# Designing a nanobody against a Bacillales helix-turn-helix protein

How does a binder cover a surface on which greasy and charged side chains sit side by side? Hydrocarbon is favorable to bury, but a charged group gives up water when buried and needs a partner in return. That is the problem posed by our target, a helix-turn-helix protein from Bacillales. The structures and binding outcomes that follow all come from computation, with no experiment behind them.

Target sequence: MDLRFGRCRLPEHLNRLKMSQSEFAIRLGVSKSMVSQYMTGEKKFSLLKAKIAADILGIHIEDLYEWVLFKNGKR

Starting nanobody (VHH): QVQLQESGGGLVQPGGSLRLSCAASGSTSGINVMGWYRQAPGKQRELVAAINSSGITAYADSVKGRFTISRDNAKNTVYLQMNSLKPEDTAVYYCTAQKFGRSELYWGQGTQVTVSS

Modelled complex:
């Protein structure tokens, strides 16, 4: 069983809080383009950034992503 | 601990202007973001404007073009110039500060802005 990143859930959390990408970016200390890259999955949060992001959003760190379990040996 | 002192609130007619100021004191080392949130009766607190130590800003869509945030880093002071005020801008305005690498917001006690004829 392999654990893999699924979809980034940042869009749902920002929508739930009515928080813009620009507000989130300035609070997290990253560029607005970096926020977009997190949302598309081009970049992953570092552990420290994930903790700060989760606190800003009022969620647990694991709620930043969907998580996917894969069975070993499948192609 | 960061203490935030707002000033400049008051009563103004529609179309008028106000300038809010907020000075940070106490453990001010490491403050990166300063800003303003507001809360109208019966509504959730919302971001109005924020500015970081490099001068990058964020604004709520409802205030773009009418409000301007600025700061004096040496004085740890943030300003909000509010022009073309509307009755829907009536709220308590709270100054905020956030340190680098932290998620916590420090909050001022708030200042009332009332826009009414």
């Amino acid at each position: 069983m392999d654990l893999r990143f699924g979809r980034c859930r940042l869009p749902e959390h920002l929508n739930r809080l009515k928080m813009s990408q620009s507000e989130f970016a300035i609070r997290l200390g990253v560029s607005k383009s970096m926020v977009s890259q997190y949302m598309t999955g081009e970049k992953k949060f570092s552990l420290l950034k994930a903790k700060i992001a989760a606190d800003i959003l009022g969620i647990h760190i694991e709620d930043l992503y969907e998580w996917v379990l894969f069975k070993n040996g499948k192609r | 601990q960061v203490q935030l002192q707002e000033s400049g609130g008051g009563l103004v007619q529609p179309g008028g202007s106000l300038r809010l100021s907020c000075a940070a004191s106490g453990s001010t080392s490491g403050i990166n973001v300063m800003g303003w949130y507001r809360q109208a009766p019966g509504k959730q607190r919302e971001l109005v404007a924020a500015i970081n130590s490099s001068g990058i800003t964020a604004y709520a869509d409802s205030v773009k073009g009418r409000f301007t945030i600025s700061r004096d880093n040496a004085k740890n002071t943030v300003y909000l110039q509010m022009n073309s005020l509307k009755p829907e801008d009536t709220a308590v305005y709270y100054c905020t500060a956030q340190k680098f690498g932290r998620s916590e917001l420090y909050w001022g006690q708030g200042t009332q802005v009332t826009v009414s004829s």

Numbering runs sequentially along each chain and follows no antibody scheme.

The site is helical and includes the target's S22, E23, I26, R27, I52, D55 and I56. In the starting model, the binder's V33 (CDR1) and A50, N52 and A58 (CDR2) gather around target I26. Framework residue Y37 hydrogen-bonds to target E23, and L47 rests against the same glutamate. From CDR3, Q98, S103 and L105 meet target R27.

Every replacement is made in the binder. Each variant is built from, and compared with, the reference, meaning the best design so far.

1. Q98D/S103F changes two CDR3 residues. Q98 lies against target R27 and hydrogen-bonds to its side chain and backbone, while S103 bonds to R27 through its own backbone and touches target D55. Probably, the pair leaves the binder holding the target far less tightly. No reliable bound arrangement emerges. A shorter side chain at 98 or a bulky ring at 103 could upset the fit, and this variant cannot separate the two.

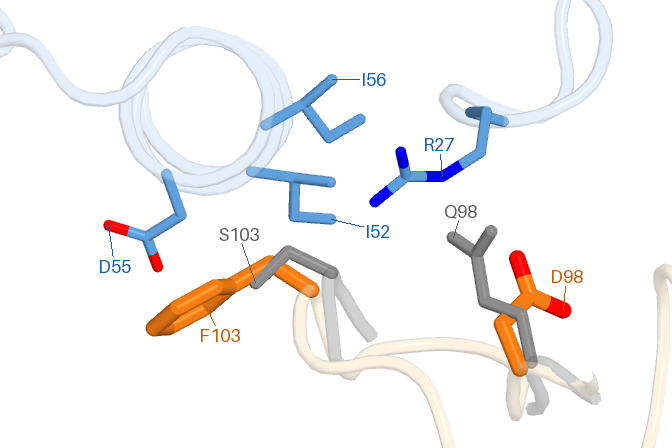
Q98D/S103F overlaid on the reference pose near target R27, I52, D55 and I56, with old side chains gray, new ones orange and target residues blue. These views use one predicted model apiece and draw its polar contacts as dashes; the text goes by what most predictions agree on, which may be fewer bonds.

2. V33A trims the CDR1 valine that rests on target I26. The result is likely a far poorer binder than the reference. The model no longer places the nanobody with confidence. Alanine lacks valine's two methyl branches, so a plausible reading is that it leaves a gap beside the isoleucine.

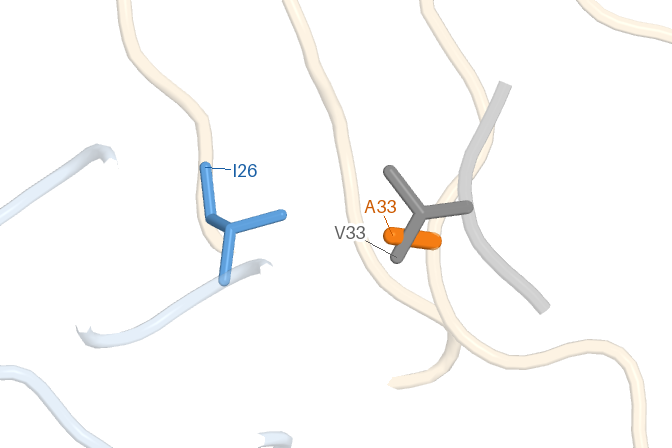
V33A beside target I26.

3. Q98F puts an aromatic ring in place of the glutamine that hydrogen-bonds to target R27. This variant is predicted to show much weaker binding than the reference. Its docking is uncertain. A ring can stack on arginine, but phenylalanine's side chain cannot make the amide's hydrogen bonds, which suggests that they matter here.

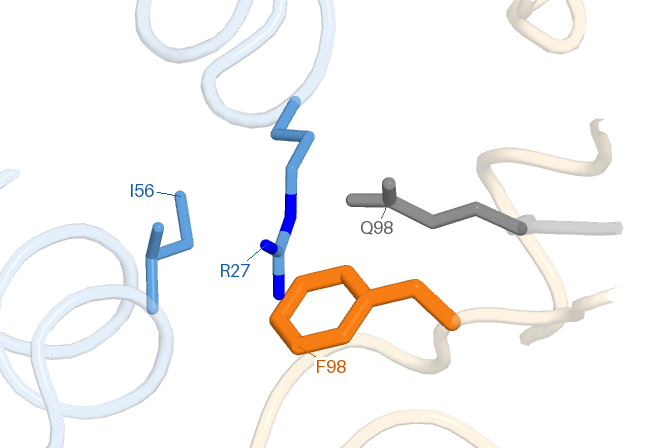
Q98F with target R27 and I56.

4. L105D places a carboxylate where a CDR3 leucine leans on target R27. Probably, it loosens the binder's hold a great deal. No dependable complex is found, although the charges are opposite. Arginine also offers a hydrocarbon stem and a flat face, and leucine may cover these in a way that a short, strongly hydrated aspartate cannot.

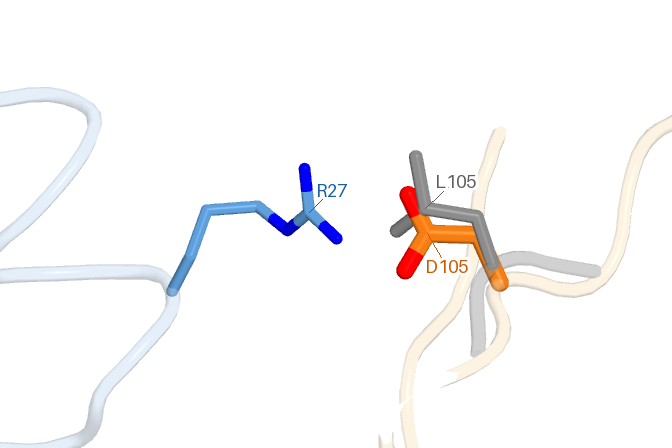
L105D overlaid on the reference pose, next to target R27.

5. N52E/A58N alters CDR2, where both original residues touch target I26 and A58 also reaches S22. Together they likely make a far poorer binder than the reference. The binding geometry becomes uncertain. Added charge and polar bulk may be unwelcome around an isoleucine, but we cannot assign the loss to either replacement.

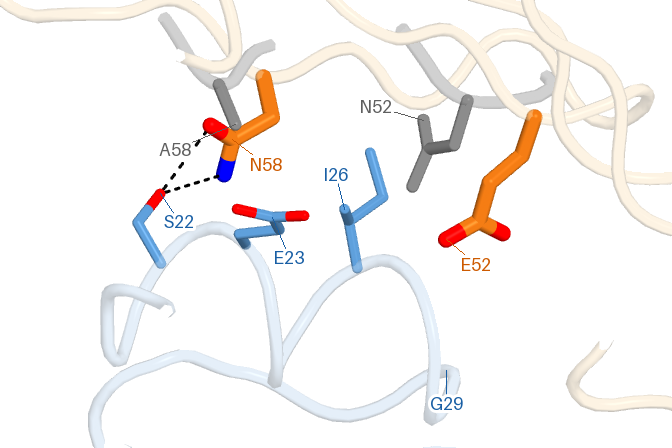
N52E/A58N with target S22, E23, I26 and G29.

6. V33I adds one carbon to the valine that contacts target I26. The variant is expected to bind much more weakly than the reference. I33 still meets I26 and now reaches target R27, while binder Q98 loses its packing against that arginine. The extra carbon may crowd the arrangement around R27. With V33A, this suggests a space closely matched to valine.

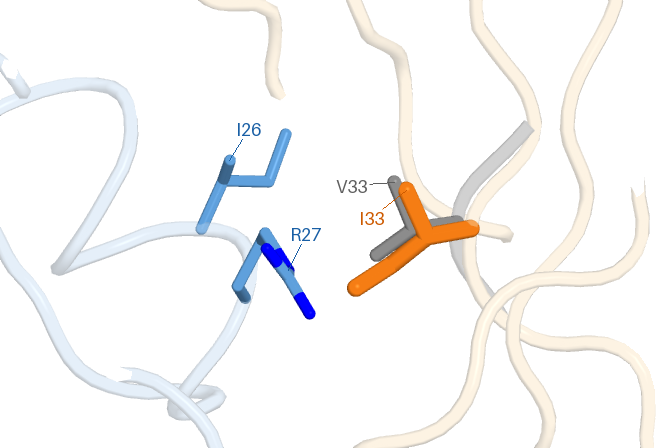
V33I with target I26 and R27.

7. A58T/S103A enlarges the CDR2 alanine touching target S22 and I26, and removes the hydroxyl from the CDR3 serine beside target R27 and D55. Probably, these replacements leave the binder gripping the target more tightly. T58 stays on I26, though it no longer packs against S22. A103 keeps the backbone bond to R27 and the D55 contact, and adds target I56. A backbone bond needs no hydroxyl, and a plain methyl may suit the isoleucine better, but either replacement could supply the gain. Both are carried into the new reference.

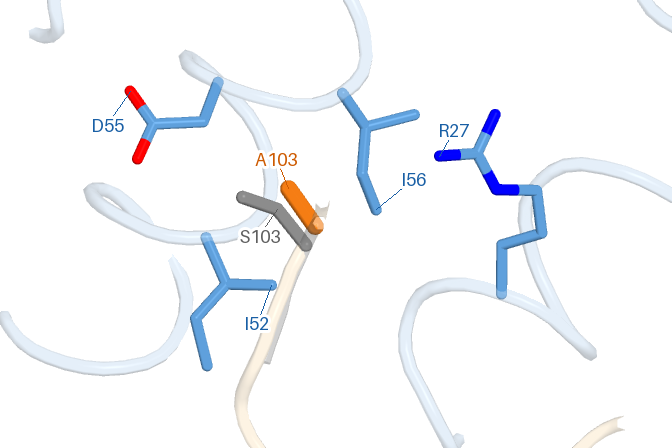
S103A, one of the two replacements, with target R27, I52, D55 and I56.

8. R102Y/L105G replaces a CDR3 arginine that has no lasting contact with the target and removes the leucine side chain lying on target R27. This is likely a much poorer binder than the reference. The model settles on no trustworthy pose. Glycine would uncover R27 and could make the loop floppier, although the tyrosine may also contribute.

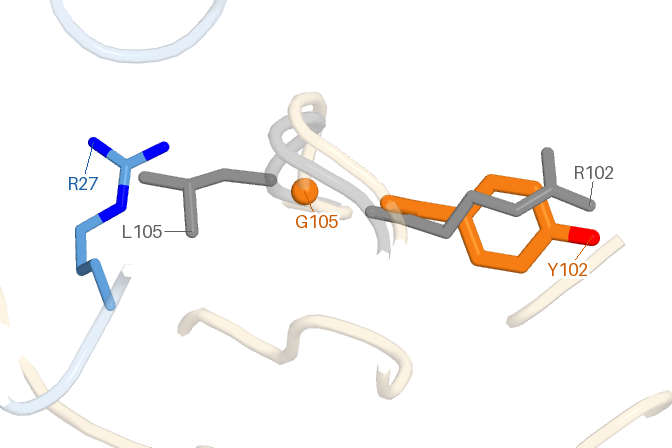
R102Y/L105G overlaid on the reference pose, near target R27.

9. G101S gives a small side chain to a CDR3 glycine that only grazes target I52. The variant is predicted to bind about as well as the reference. S101 brushes I52 just as lightly. The loop appears to accept a side chain here, but serine may be too short to gain anything. The reference keeps its glycine.

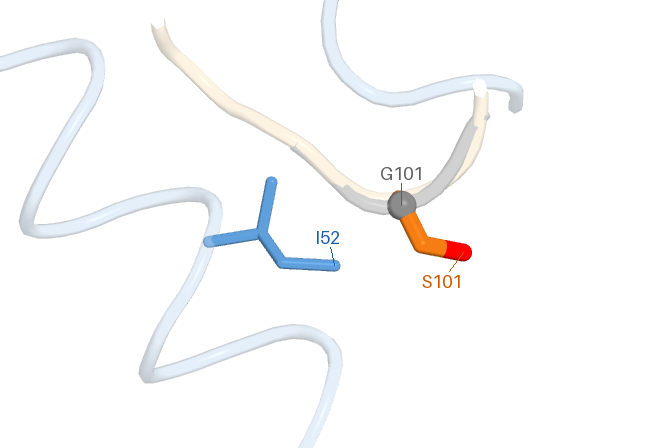
G101S near target I52.

10. L105H exchanges the leucine on target R27 for an imidazole ring. Probably, the binder is left holding the target far less tightly. Its position on the target is no longer well defined. Histidine is roughly leucine's size, but flat and polar, so filling the volume seems insufficient without the aliphatic character.

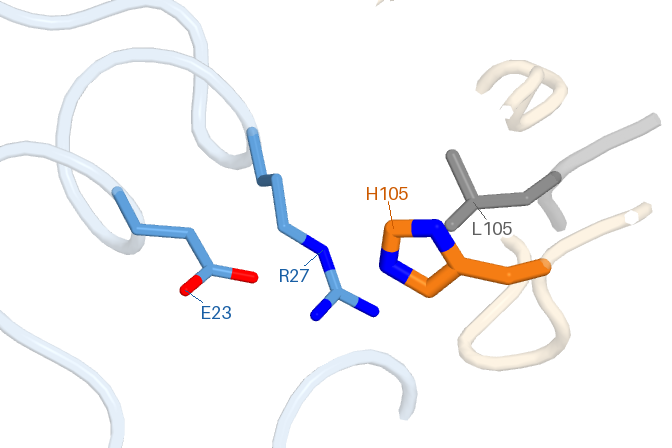
L105H with target E23 and R27.

11. Q98E/R102L turns the amide bonded to target R27 into a carboxylate, and puts leucine at 102, where arginine makes no consistent target contact. The outcome is likely a far poorer binder than the reference. No convincing complex results. Glutamate has glutamine's reach but cannot donate a hydrogen bond, as a backbone carbonyl would require. That may be the cause, though R102L is not tested separately.

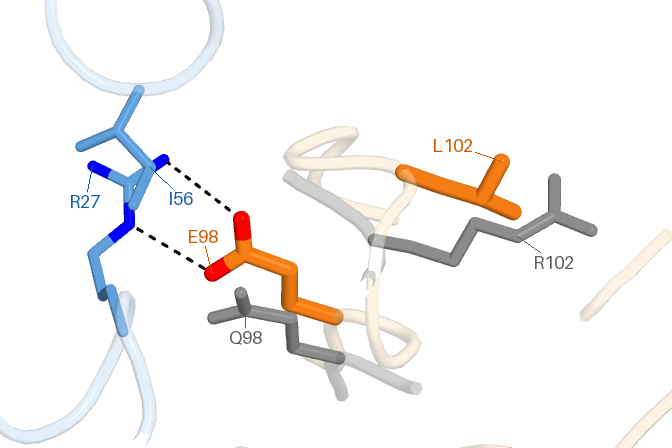
Q98E/R102L with target R27 and I56.

12. A50F/L105F introduces rings at the CDR2 alanine touching target I26 and the CDR3 leucine touching target R27. This variant is expected to show far weaker binding than the reference. The model cannot seat it reliably. Both positions stay hydrophobic, so bulk or shape is the likelier difficulty, at either site or both.

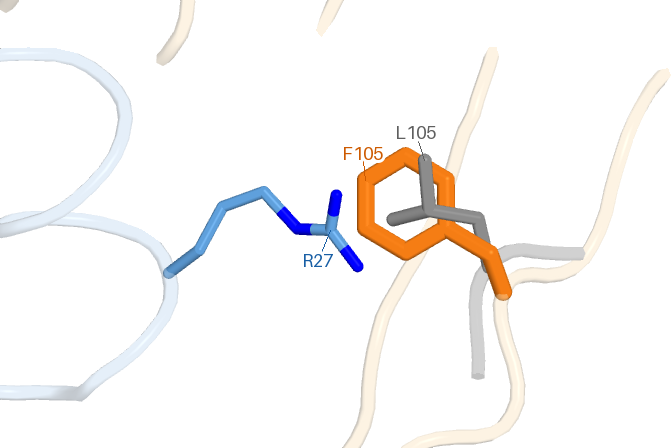
L105F from the A50F/L105F variant, overlaid on the reference pose beside target R27.

13. I56P/R102K changes the binder's own I56, a CDR2 residue that only skims target I26, along with R102, which has no stable partner on the target. The pair is predicted to loosen the binder's grip greatly. P56 still skims I26 and K102 still finds no steady partner, so the contacts do not explain the loss. Proline restricts the backbone and might disturb CDR2, but that is conjecture.

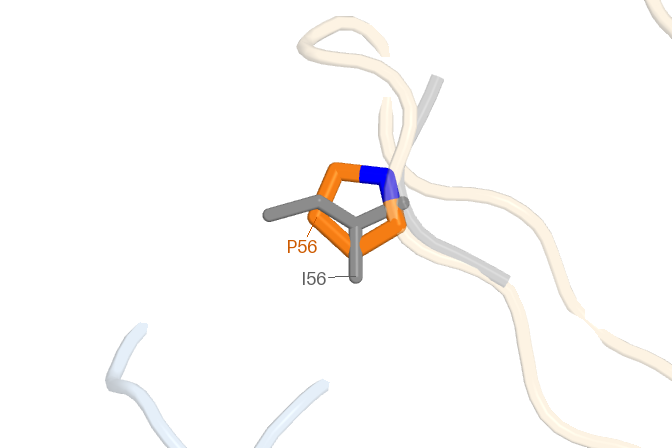
Binder replacement I56P, with no target residue close enough to be drawn.

14. A50S/L105F adds a hydroxyl to the alanine against target I26 and puts phenylalanine in place of the leucine against target R27. It is likely a much poorer binder than the reference. The bound orientation is left in doubt. L105F is shared with variant 12, which makes it a suspect, but it never appears alone, and a hydroxyl beside I26 could carry its own cost.

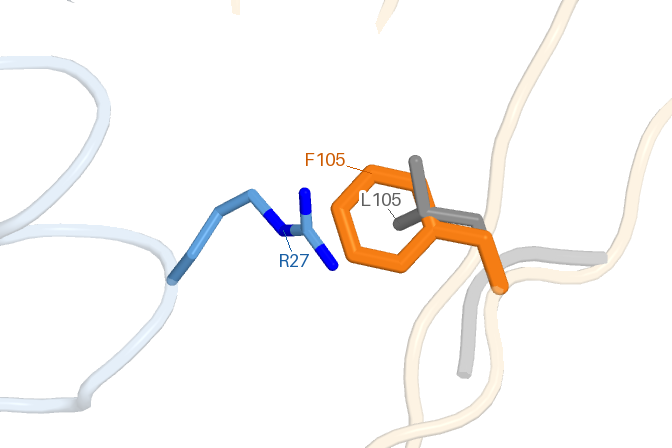
L105F from the A50S/L105F variant, overlaid on the reference pose beside target R27.

15. Q98D, this time alone, replaces the glutamine that bonds to the side chain and backbone of target R27. As modelled, the variant will presumably bind far more weakly than the reference. D98 stays against R27 and forms a salt bridge with it, but glutamine's hydrogen bonds, including the one to the backbone, are gone. An ion pair must pay for shedding water, and this one apparently does not make up for the amide. The same lost amide could account for the other results at 98.

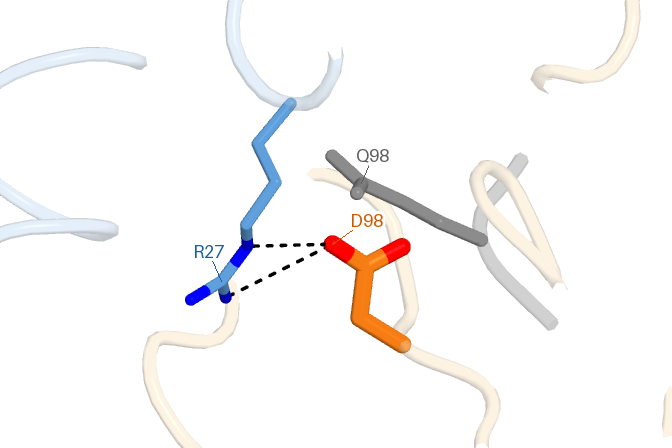
Q98D beside target R27.

16. N52L/T58M installs hydrophobic side chains at two CDR2 positions that contact target I26. Probably, the binder holds the target much less tightly as a result. No pose can be trusted. Polar replacements at these positions also fared badly in variant 5, so fit may matter more than polarity, though neither position is changed alone.

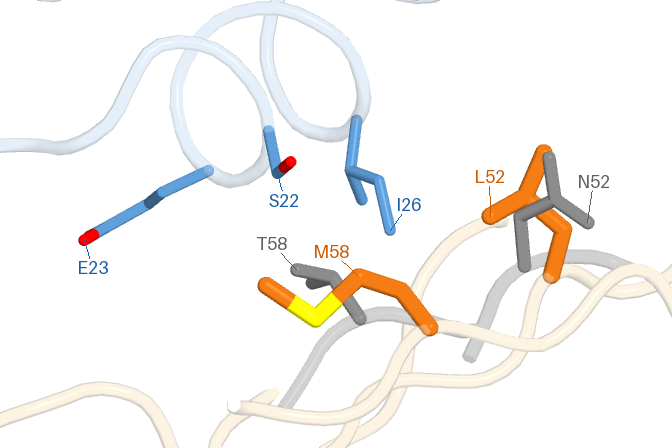
N52L/T58M with target S22, E23 and I26.

17. A50Y/A103Y swaps two alanines for tyrosines. A50 touches target I26, while A103 touches target D55 and I56 and bonds through its backbone to R27. This likely gives a far poorer binder than the reference. The model finds no secure placement. Where a methyl group already reaches the target there may be no room for a ring, although one such clash could be enough.

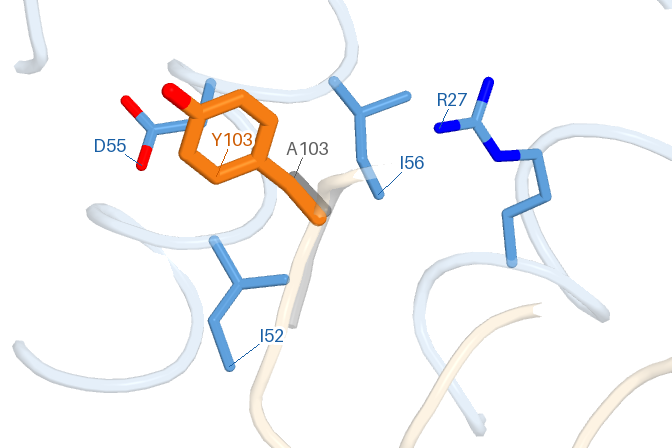
A103Y from the A50Y/A103Y variant, overlaid on the reference pose with target R27, I52, D55 and I56.

18. L105R substitutes arginine for the leucine resting on target R27. The variant is predicted to show much weaker binding than the reference. R105 still lies against R27, but brings a positive charge close to it, and repulsion is a reasonable explanation. Since aspartate and histidine also do poorly, the broader preference seems to be for a nonpolar side chain.

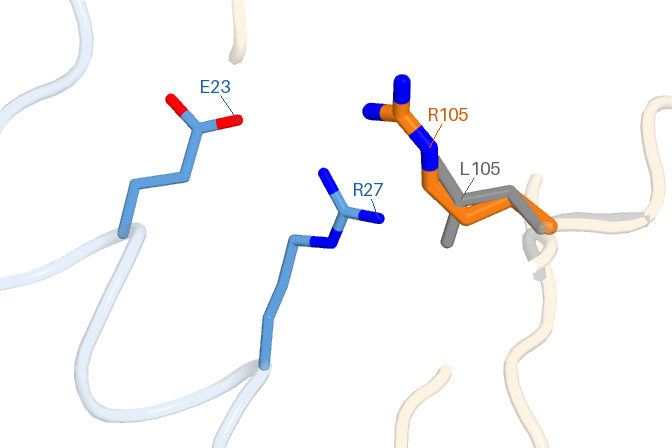
L105R with target E23 and R27.

19. G101Q places a long, neutral, polar side chain at the glycine that lightly brushes target I52. Probably, it leaves the binder holding the target more tightly. Q101 lies against I52 and hydrogen-bonds to target K49. Its methylene groups can cover the isoleucine while its amide reaches the lysine, a span that serine evidently lacks. This variant becomes the reference.

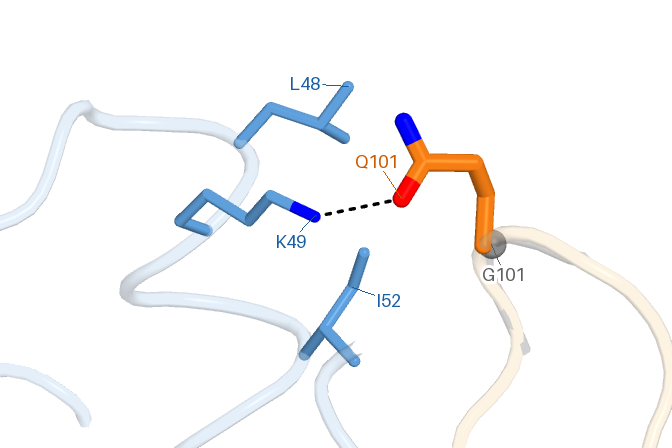
G101Q with target L48, K49 and I52.

The best design overall is variant 19, which carries A58T/G101Q/S103A and is predicted to bind far better than the starting nanobody. Its interface is modelled with confidence, and in this model T58 also hydrogen-bonds to target S22.

Final sequence: QVQLQESGGGLVQPGGSLRLSCAASGSTSGINVMGWYRQAPGKQRELVAAINSSGITTYADSVKGRFTISRDNAKNTVYLQMNSLKPEDTAVYYCTAQKFQRAELYWGQGTQVTVSS

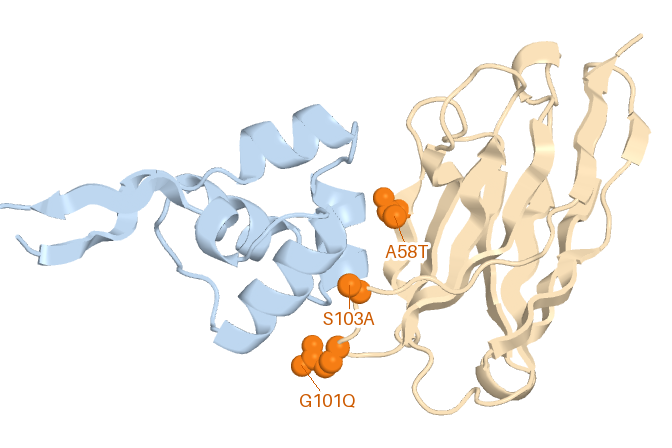
The whole final complex, with the target pale blue, the binder pale orange and the side chains that differ from the start as orange spheres.

What, then, does this target want? Around its I26, the predictions favor a close fit of compact side chains. Binder position 33 prefers valine to both alanine and isoleucine. A50, N52 and T58 complete that surface, although the evidence for them comes only from paired replacements. Framework residues Y37 and L47 meet target E23 in both the starting and final models and were never varied.

At target R27, the predictions favor neutral partners: a glutamine at binder position 98 to bond with side chain and backbone, a leucine at 105 for nonpolar cover, and a backbone hydrogen bond from 103. Alanine at 103, adopted together with T58, also fits against target D55 and I56. At 101 they favor a side chain long enough to lie along target I52 and offer a hydrogen bond to K49, as glutamine does.

The computed results argue against acids at 98 or 105, however inviting the arginine looks, and against a positive charge at 105. Every variant with a new aromatic ring at 50, 98, 103 or 105 is also predicted to bind far worse. The modelled gains come with keeping the fit around I26 and R27 and adding contacts at its edge.